User: The target is 2,4-dihydroxyhept-2-ene-1,7-dioic acid aldolase from Betaproteobacteria: MHHLKGRMPTDDPSRYLTRLCHHFRKKIEVEYDECQGLARFPWGDCRLTARDGALDFECSSASAEQLGRVRFVIDEHVAMFSRRSPMAVQWQAPRPG

The starting antibody Fv, with heavy (HC) and light (LC) chains each numbered sequentially, is: VH: EVQLVQSGAEVKKPGSSVKVSCKASGGNFDDYIISWVRQAPGQGLEWMGVILPGYGLTNYAQKFQGRVTITADESTSTAYMELSSLRSEDTAVYYCARRSFGIGLEDVTYWGQGTLVTVSS VL: NFMLTQPHSVSESPGKTVTISCTRSSGDIWGSRLQWYQQRPGSAPTTVIYEFSKRASGVPDRFSGSIDSSSNSASLTISGLKTEDEADYYCQSYDASNTGDVFGGGTKLTVL

Backbone model:
């Protein structure tokens, strides 16, 4: 398993968690509340956690290629749903790395 | 089956504006991303901007920021691209393309037929 | 945020195999979905390959796509070349920061 962690600084992490999860749920299996979410993409999973001052992402996939697909979907949606200025997830180096 | 049908060719003078339409059929217009791409004669493909019609969200390429406006009308499943302050360098074929978010399977890009815009004095 | 670089032109004889490269300038090639488009003169582009290696419906299996992480590139390979394959070919990926399309400069394929 390959893992990737990311952090998106925001003053409203629960709002972005809910927006992302609500949108993803149109196409894939997602369970979420205001504090946590789990999105099950065809290529891997992503857990969302609302923290004080940030929305955290923990993604996992069977391959580095599949993990990149999960990351890209998250990055694209985060950029799209940021209203005032582009928001970005700050990703850590993938494991194993 | 997604189809994108664009408005017809236009001839414009420098300093004027053009508004190209792109009518989508097939699929759910609310779930699509509509990109606008142009191609000057003998040149490559150049991205201009994007709209998510279901959310009313847009992003524009830096080169076109301030001159391009992309809109959509959900009731007619039609996206529009307006380019203002036209110059001869804006002579190009303008394409709309439907792409997906990449969340699901079979995320193939579908292209409109193109709209030739000629800017001449 | 990144560029995709393609050769300006390639040529090969009918029945032979050609490979068109697409090199990404920054960030990993596999980090963003990558498509290949074919554009015949006077026509709109059409999708040949999507998601690196999947053929669009109706595309012959002599068209294939691949990636090479060591050179940070993608490739479109056309075997059994036919004169009808003469066209411009573009690779395209996505910039997540602005949801924008990033196109390679295009490659003119001539079938001699």
């Amino acid at each position: 398993m390959h893992h990737l962690k990311g952090r998106m600084p925001t003053d409203d992490p629960s709002r972005y968690l809910t927006r992302l999860c609500h949108h993803f749920r149109k196409k894939i299996e997602v369970e979420y509340d205001e504090c946590q979410g789990l999105a099950r993409f065809p290529w891997g999973d992503c857990r969302l956690t609302a923290r004080d001052g940030a929305l955290d992402f923990e993604c996992s996939s069977a391959s580095a290629e599949q993990l990149g697909r999960v990351r890209f979907v998250i990055d694209e949606h985060v950029a799209m749903f940021s209203r005032r200025s582009p928001m970005a997830v700050q990703w850590q180096a993938p494991r194993p790395g | 089956e997604v189809q994108l049908v664009q408005s017809g060719a236009e001839v414009k003078k420098p300093g004027s504006s053009v508004k190209v339409s792109c009518k989508a059929s097939g699929g759910n217009f609310d779930d699509y991303i509509i990109s606008w791409v142009r191609q000057a004669p003998g040149q490559g493909l150049e991205w201009m901007g994007v709209i998510l019609p279901g959310y009313g969200l847009t992003n524009y390429a830096q080169k076109f920021q301030g001159r391009v406006t992309i809109t959509a009308d959900e009731s007619t499943s039609t996206a529009y691209m307006e380019l203002s302050s036209l110059r001869s360098e804006d002579t190009a074929v303008y394409y709309c393309a439907r792409r997906s978010f990449g969340i699901g399977l079979e995320d193939v890009t579908y292209w409109g037929q193109g709209t030739l815009v000629t800017v001449s004095s | 945020n990144f560029m995709l670089t393609q050769p300006h032109s390639v040529s090969e004889s009918p029945g032979k195999t050609v490979t068109i490269s697409c090199t990404r300038s920054s960030g990993d090639i596999w980090g963003s979905r990558l498509q290949w488009y074919q554009q015949r003169p006077g026509s709109a582009p059409t999708t040949v390959i999507y998601e690196f290696s999947k053929r669009a419906s109706g595309v012959p299996d002599r068209f294939s796509g691949s990636i090479d992480s060591s050179s940070n590139s993608a490739s479109l390979t056309i075997s059994g070349l036919k004169t009808e394959d003469e066209a411009d070919y573009y690779c395209q990926s996505y910039d997540a920061s602005n949801t924008g399309d990033v196109f390679g400069g295009g490659t003119k394929l001539t079938v001699l």

Advisor: None of these binders has been made or tested, so every structure and binding effect here is a prediction.

User: Can you tell me whether HC F101I damages the interface?

Advisor: Yes, binding likely suffers. In CDR-H3, HC F101 rests against target H23, E76, H77 and M80. Isoleucine only grazes target V73, E76 and H77, and LC W30 loses target A64. The smaller, branched side chain probably cannot span this helical surface as the ring does. The starting design remains the baseline.

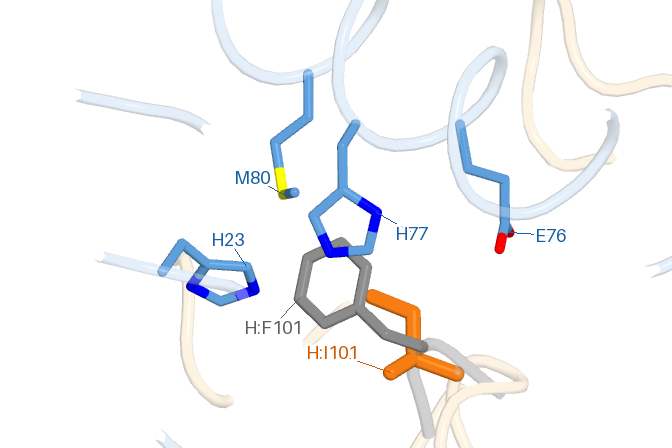
HC F101I beside target H23, E76, H77 and M80, with the old side chain gray, the new one orange and target residues blue. Here and below, any dashes link polar atoms that lie close in one sampled model; only those that persist from model to model count as bonds in the text.

User: Rate HC G102P as positive, negative or null for affinity.

Advisor: Negative, most likely. This CDR-H3 glycine skims target W43 and V73, whereas proline presses on V73 and H77. Its neighbors rearrange: HC F101 trades target M80 for K27, and HC I103 trades target H77 for W43 and V73. Proline's rigid backbone may force a less suitable loop shape, so glycine stays.

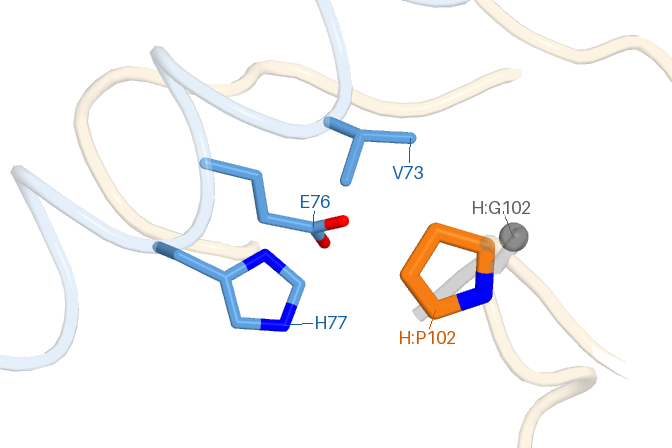
HC G102P with target V73, E76 and H77.

User: Would LC T99I compromise the binder's hold?

Advisor: Unlikely; the predicted hold stays about the same. The CDR-L3 threonine lies against target E76, while isoleucine meets the nonpolar A79 and M80. HC T58 and N59 pick up target R83, and HC I103 swaps target H77 for V73, but LC W30 loses target A64 and LC Y94 loses target F72. Gains and losses may cancel, and the mutation is not kept.

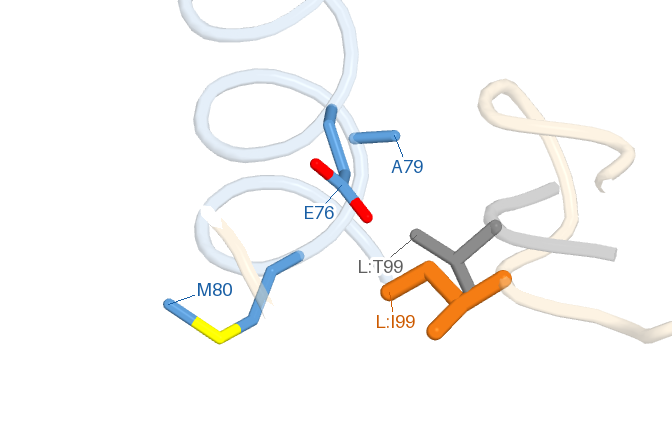
LC T99I with target E76, A79 and M80.

User: Does the LC K54Y design hold the target more tightly?

Advisor: Seemingly not; its modelled grip stays similar. In CDR-L2, lysine puts a positive charge near target R69. Tyrosine removes that repulsion, lies against the arginine and hydrogen-bonds to it, while LC W30 loses target A64. The friendlier local chemistry brings no net gain, so the baseline stands.

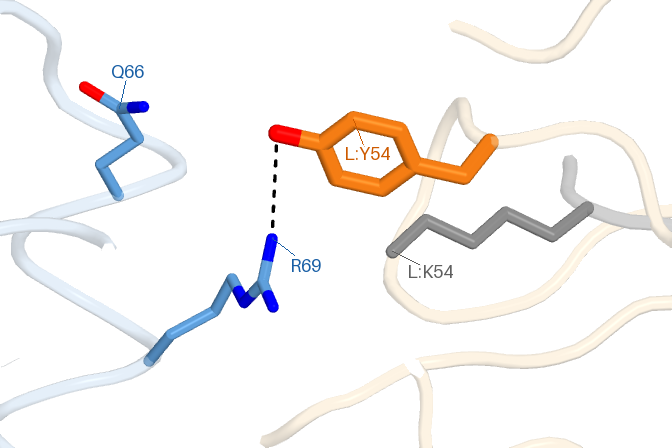
LC K54Y with target Q66 and R69.

User: Say whether LC F52H hurts or helps binding.

Advisor: Neither, by the prediction. Both rings only brush target E65 from CDR-L2, which may be why the added polarity matters little. LC W30 again loses target A64. Phenylalanine stays.

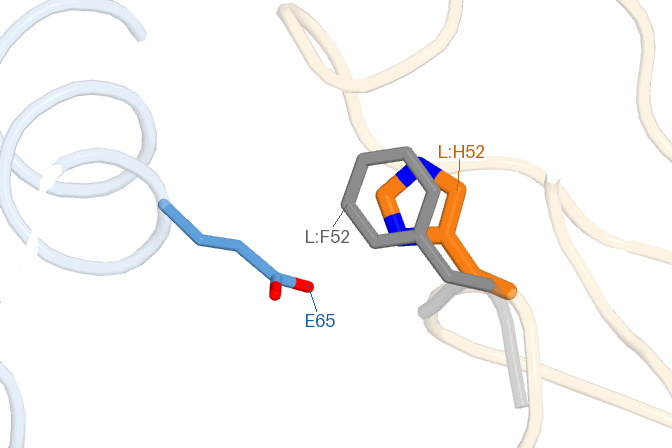
LC F52H with target E65.

User: Does LC W30L damage the interface?

Advisor: No, it is predicted to benefit binding. The CDR-L1 tryptophan sits on target A64 and G68, and leucine settles against A64 and E65. Meanwhile, HC I103 gains target P42 and W43 and gives up H77. Alanine and glycine leave a shallow helix surface, where a compact hydrophobic group may seat more easily than a bulky indole. This design becomes the baseline.

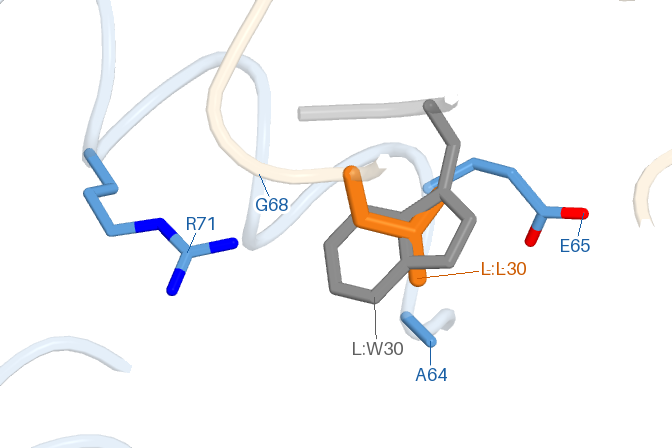
LC W30L with target A64, E65, G68 and R71.

User: Is LC L30Y positive, negative or null for affinity?

Advisor: Negative, most likely. Leucine's close fit with target A64 and E65 gives way to glancing contact with A64, G68 and P94. With both tyrosine and tryptophan trailing leucine, the site seems to prefer an aliphatic side chain to a large ring. Leucine stays.

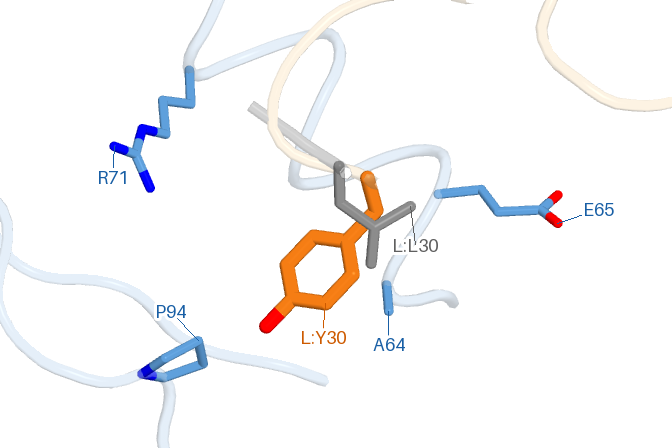
LC L30Y with target A64, E65, R71 and P94.

User: Is LC Y94L likely to compromise the hold on the target?

Advisor: Yes, and the predicted loss is large. The CDR-L3 tyrosine leans on target F72, but leucine finds no lasting partner and the binder shifts position. HC L52 takes up target M80, HC Y55 moves from target M80 to F81, HC F101 trades target E76 for H23, and HC I103 loses target I28. The aromatic pairing may help orient the whole Fv, and the baseline keeps it.

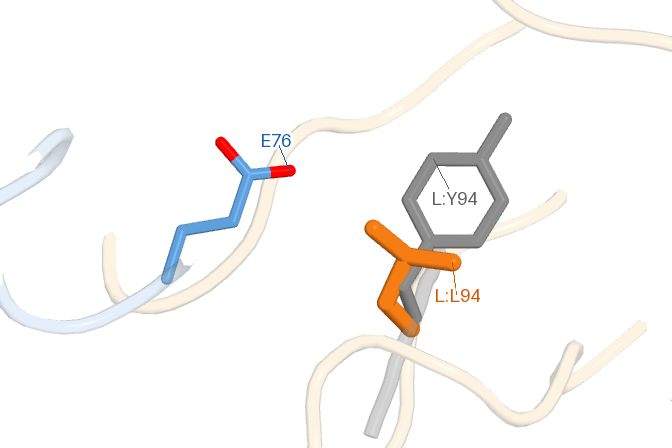
LC Y94L with target E76, the old binder superimposed on the new pose.

User: Does the LC R33F design grip more tightly?

Advisor: Seemingly not; its predicted grip loosens sharply. This CDR-L1 arginine lies along target F72 and forms a salt bridge with E76, though it sits near the positive R69. Phenylalanine contacts target W43, R69 and F72, while HC Y55, HC F101 and LC T99 gain target F81, H23 and E76, respectively. The lost salt bridge or the stiff ring's bulk could outweigh those additions, but this design cannot separate the two. Arginine stays.

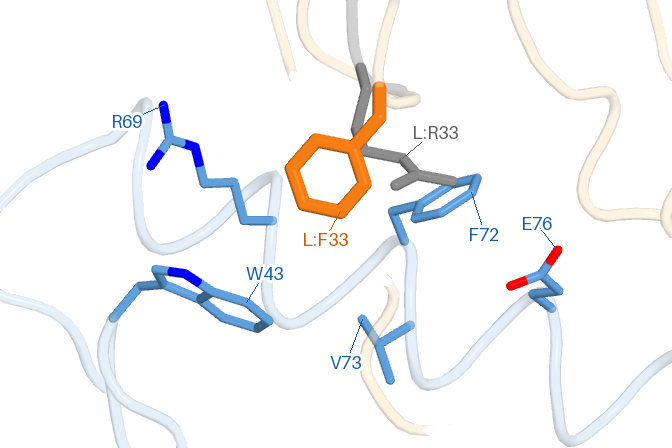
LC R33F with target W43, R69, F72, V73 and E76.

User: Does LC A96V hurt or help?

Advisor: It is predicted to hurt badly. In CDR-L3, alanine nestles against target F72, D75 and E76. Valine keeps F72 and D75 but loses E76, and HC I103 comes off target P42. There is probably too little room for a branched side chain so close to the helix. The baseline is unchanged.

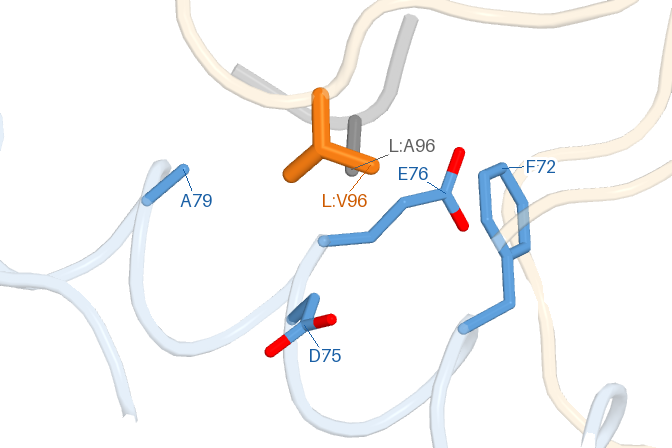
LC A96V with target F72, D75, E76 and A79.

User: Can you tell me whether HC L57V harms the interface?

Advisor: No, binding is expected to improve. The CDR-H2 leucine touches target M80 and R83, while the shorter valine keeps only R83. The contacts do not explain the gain. HC L57V joins LC W30L in the baseline.

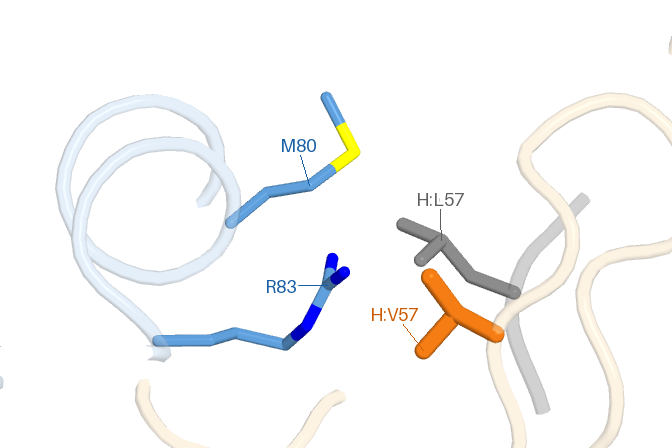
HC L57V with target M80 and R83.

User: How would you rate LC Y94I for affinity: positive, negative or null?

Advisor: Negative, by the prediction. Isoleucine still reaches target F72, as tyrosine does, so contact alone is apparently not enough. Since leucine also falls short here, the flat ring or its hydroxyl probably supplies something aliphatic groups lack. Tyrosine stays.

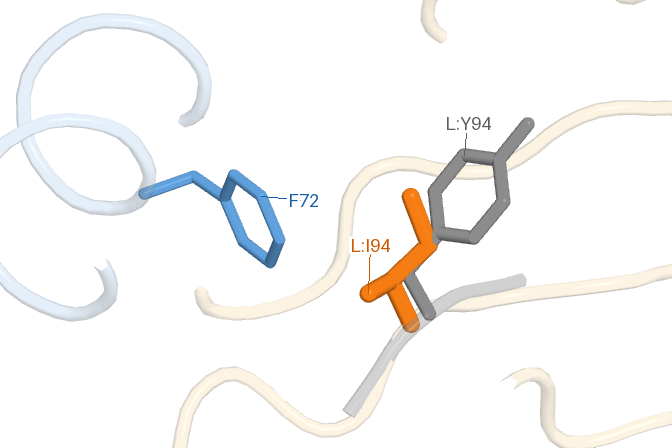
LC Y94I with target F72.

User: Would LC R33L compromise the hold?

Advisor: Unlikely; the computed hold is much the same. Leucine gives up the salt bridge to target E76, keeps F72 and adds R69, while LC S53 gains a hydrogen bond to target E65. The bridge therefore looks replaceable, and phenylalanine's trouble here may owe more to shape, although that comparison uses the previous baseline. The mutation is not carried forward.

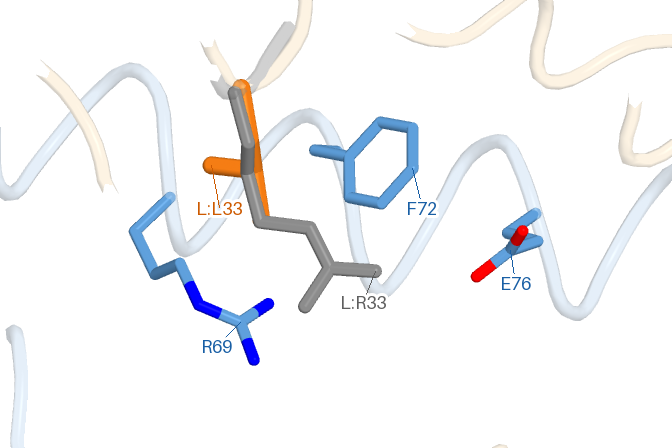
LC R33L with target R69, F72 and E76.

User: Does the LC S97P design hold on more tightly?

Advisor: Seemingly not; its predicted grip is similar. The CDR-L3 serine just reaches target A79, whereas proline rests on D75. That gain may be offset as LC L30 loses target E65 and LC R33 loses its salt bridge to target E76. Serine stays.

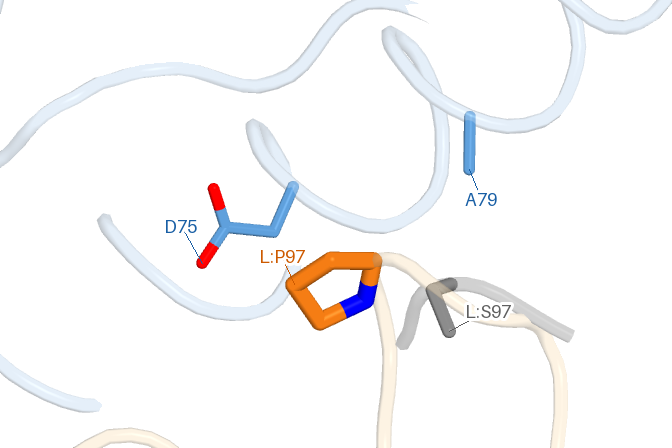
LC S97P with target D75 and A79.

User: Say whether HC L105G hurts or helps binding.

Advisor: It hurts, according to the prediction. Leucine has no consistent contact with the target, and glycine only skims target P42, W43 and R69, so direct contacts offer little explanation. Leucine may support the shape of CDR-H3, which glycine would loosen. The baseline stands.

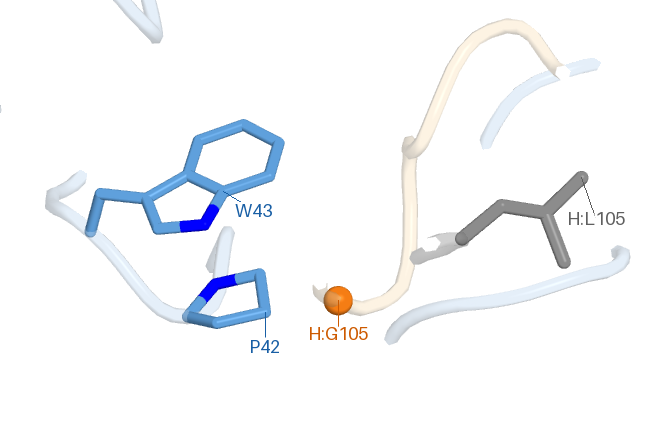
HC L105G with target P42 and W43, the old binder superimposed on the new pose.

User: On the current baseline, does HC G102P damage the interface?

Advisor: Yes, predicted binding suffers greatly. The glycine backbone now hydrogen-bonds to target E76. Proline loses that bond and merely grazes target H77, while HC I103 loses target P42. Proline has no amide hydrogen to donate, which may add to the backbone strain suspected earlier. Glycine stays.

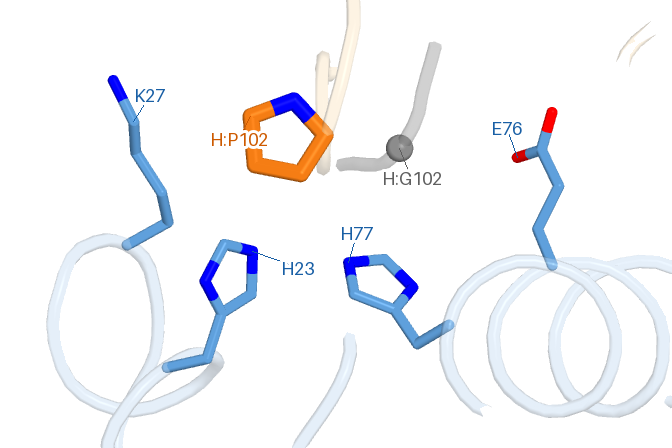
HC G102P with target H23, K27, E76 and H77.

User: Rate HC L52Y as positive, negative or null for affinity.

Advisor: Strongly negative, the prediction says. This CDR-H2 leucine makes no stable target contact in the baseline. Tyrosine reaches target M80, but HC I103 loses target P42 and LC A96 loses target E76. The added bulk may nudge the other loops out of place, so it is not kept.

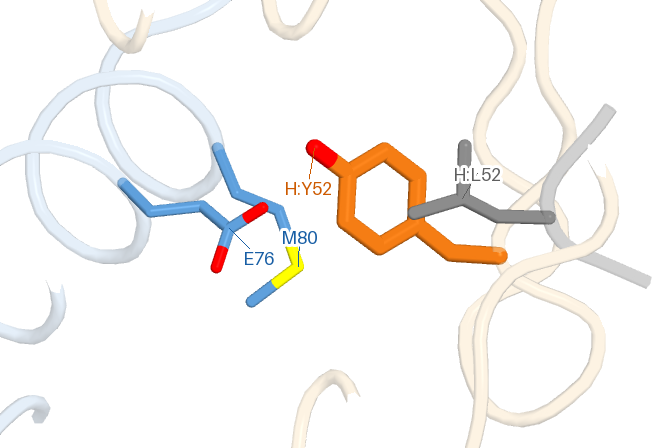
HC L52Y with target E76 and M80.

User: Would LC S32R compromise the binder's hold?

Advisor: Yes, the hold is expected to weaken. The small CDR-L1 serine fits against target F72, while arginine only brushes F72 and A79. The binder moves: HC L52 gains target M80 and LC R33 leans on target E76, but LC L30 loses target A64 and E65, and HC I103 loses target P42. The long, charged side chain probably does not fit, so serine stays.

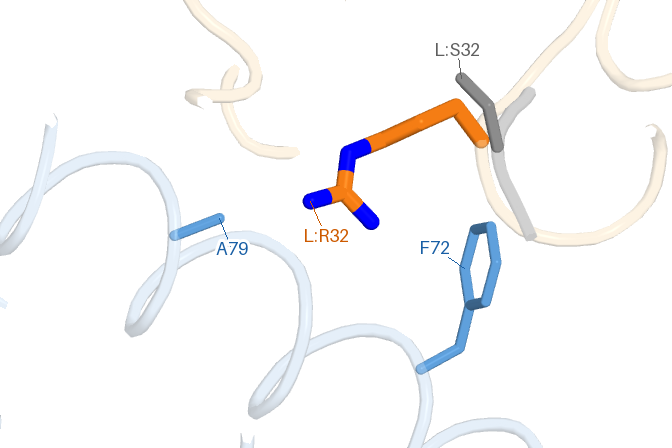
LC S32R with target F72 and A79, the old binder superimposed on the new pose.

User: Which design is best overall?

Advisor: The one carrying LC W30L + HC L57V: VH: EVQLVQSGAEVKKPGSSVKVSCKASGGNFDDYIISWVRQAPGQGLEWMGVILPGYGVTNYAQKFQGRVTITADESTSTAYMELSSLRSEDTAVYYCARRSFGIGLEDVTYWGQGTLVTVSS VL: NFMLTQPHSVSESPGKTVTISCTRSSGDILGSRLQWYQQRPGSAPTTVIYEFSKRASGVPDRFSGSIDSSSNSASLTISGLKTEDEADYYCQSYDASNTGDVFGGGTKLTVL

It is predicted to bind far better than the starting design, with moderate confidence in the modelled interface.

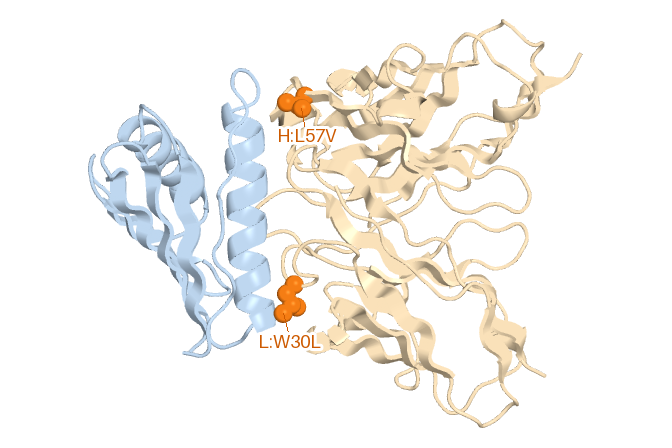
The final complex, with the target pale blue, the binder pale orange and the LC W30L + HC L57V side chains as orange spheres.

User: What does this target want from a binder?

Advisor: The predictions favor a hydrophobic CDR-H3: an aromatic HC F101 across target E76, H77 and M80, a glycine at HC 102 whose backbone bonds to target E76, and HC I103 among target F24, K27, I28, F41, P42 and V73. They also favor surrounding target F72 with an aromatic LC Y94, small residues at LC 32 and 96, and arginine or leucine at LC 33. Smaller aliphatic side chains do better at LC 30 (leucine) and HC 57 (valine). HC Y55 covers target H23 and M80, and LC E51 pairs with target R69, though these binder positions, like HC I103, are never varied.

The predictions disfavor proline at HC 102, glycine at HC 105, aliphatic replacements for HC F101 or LC Y94, large rings at LC 30, LC 33 or HC 52, and extra bulk at LC 32 or 96. New contacts often come at the expense of others, so preserving the fit of the loops appears to matter more than touching more of the target.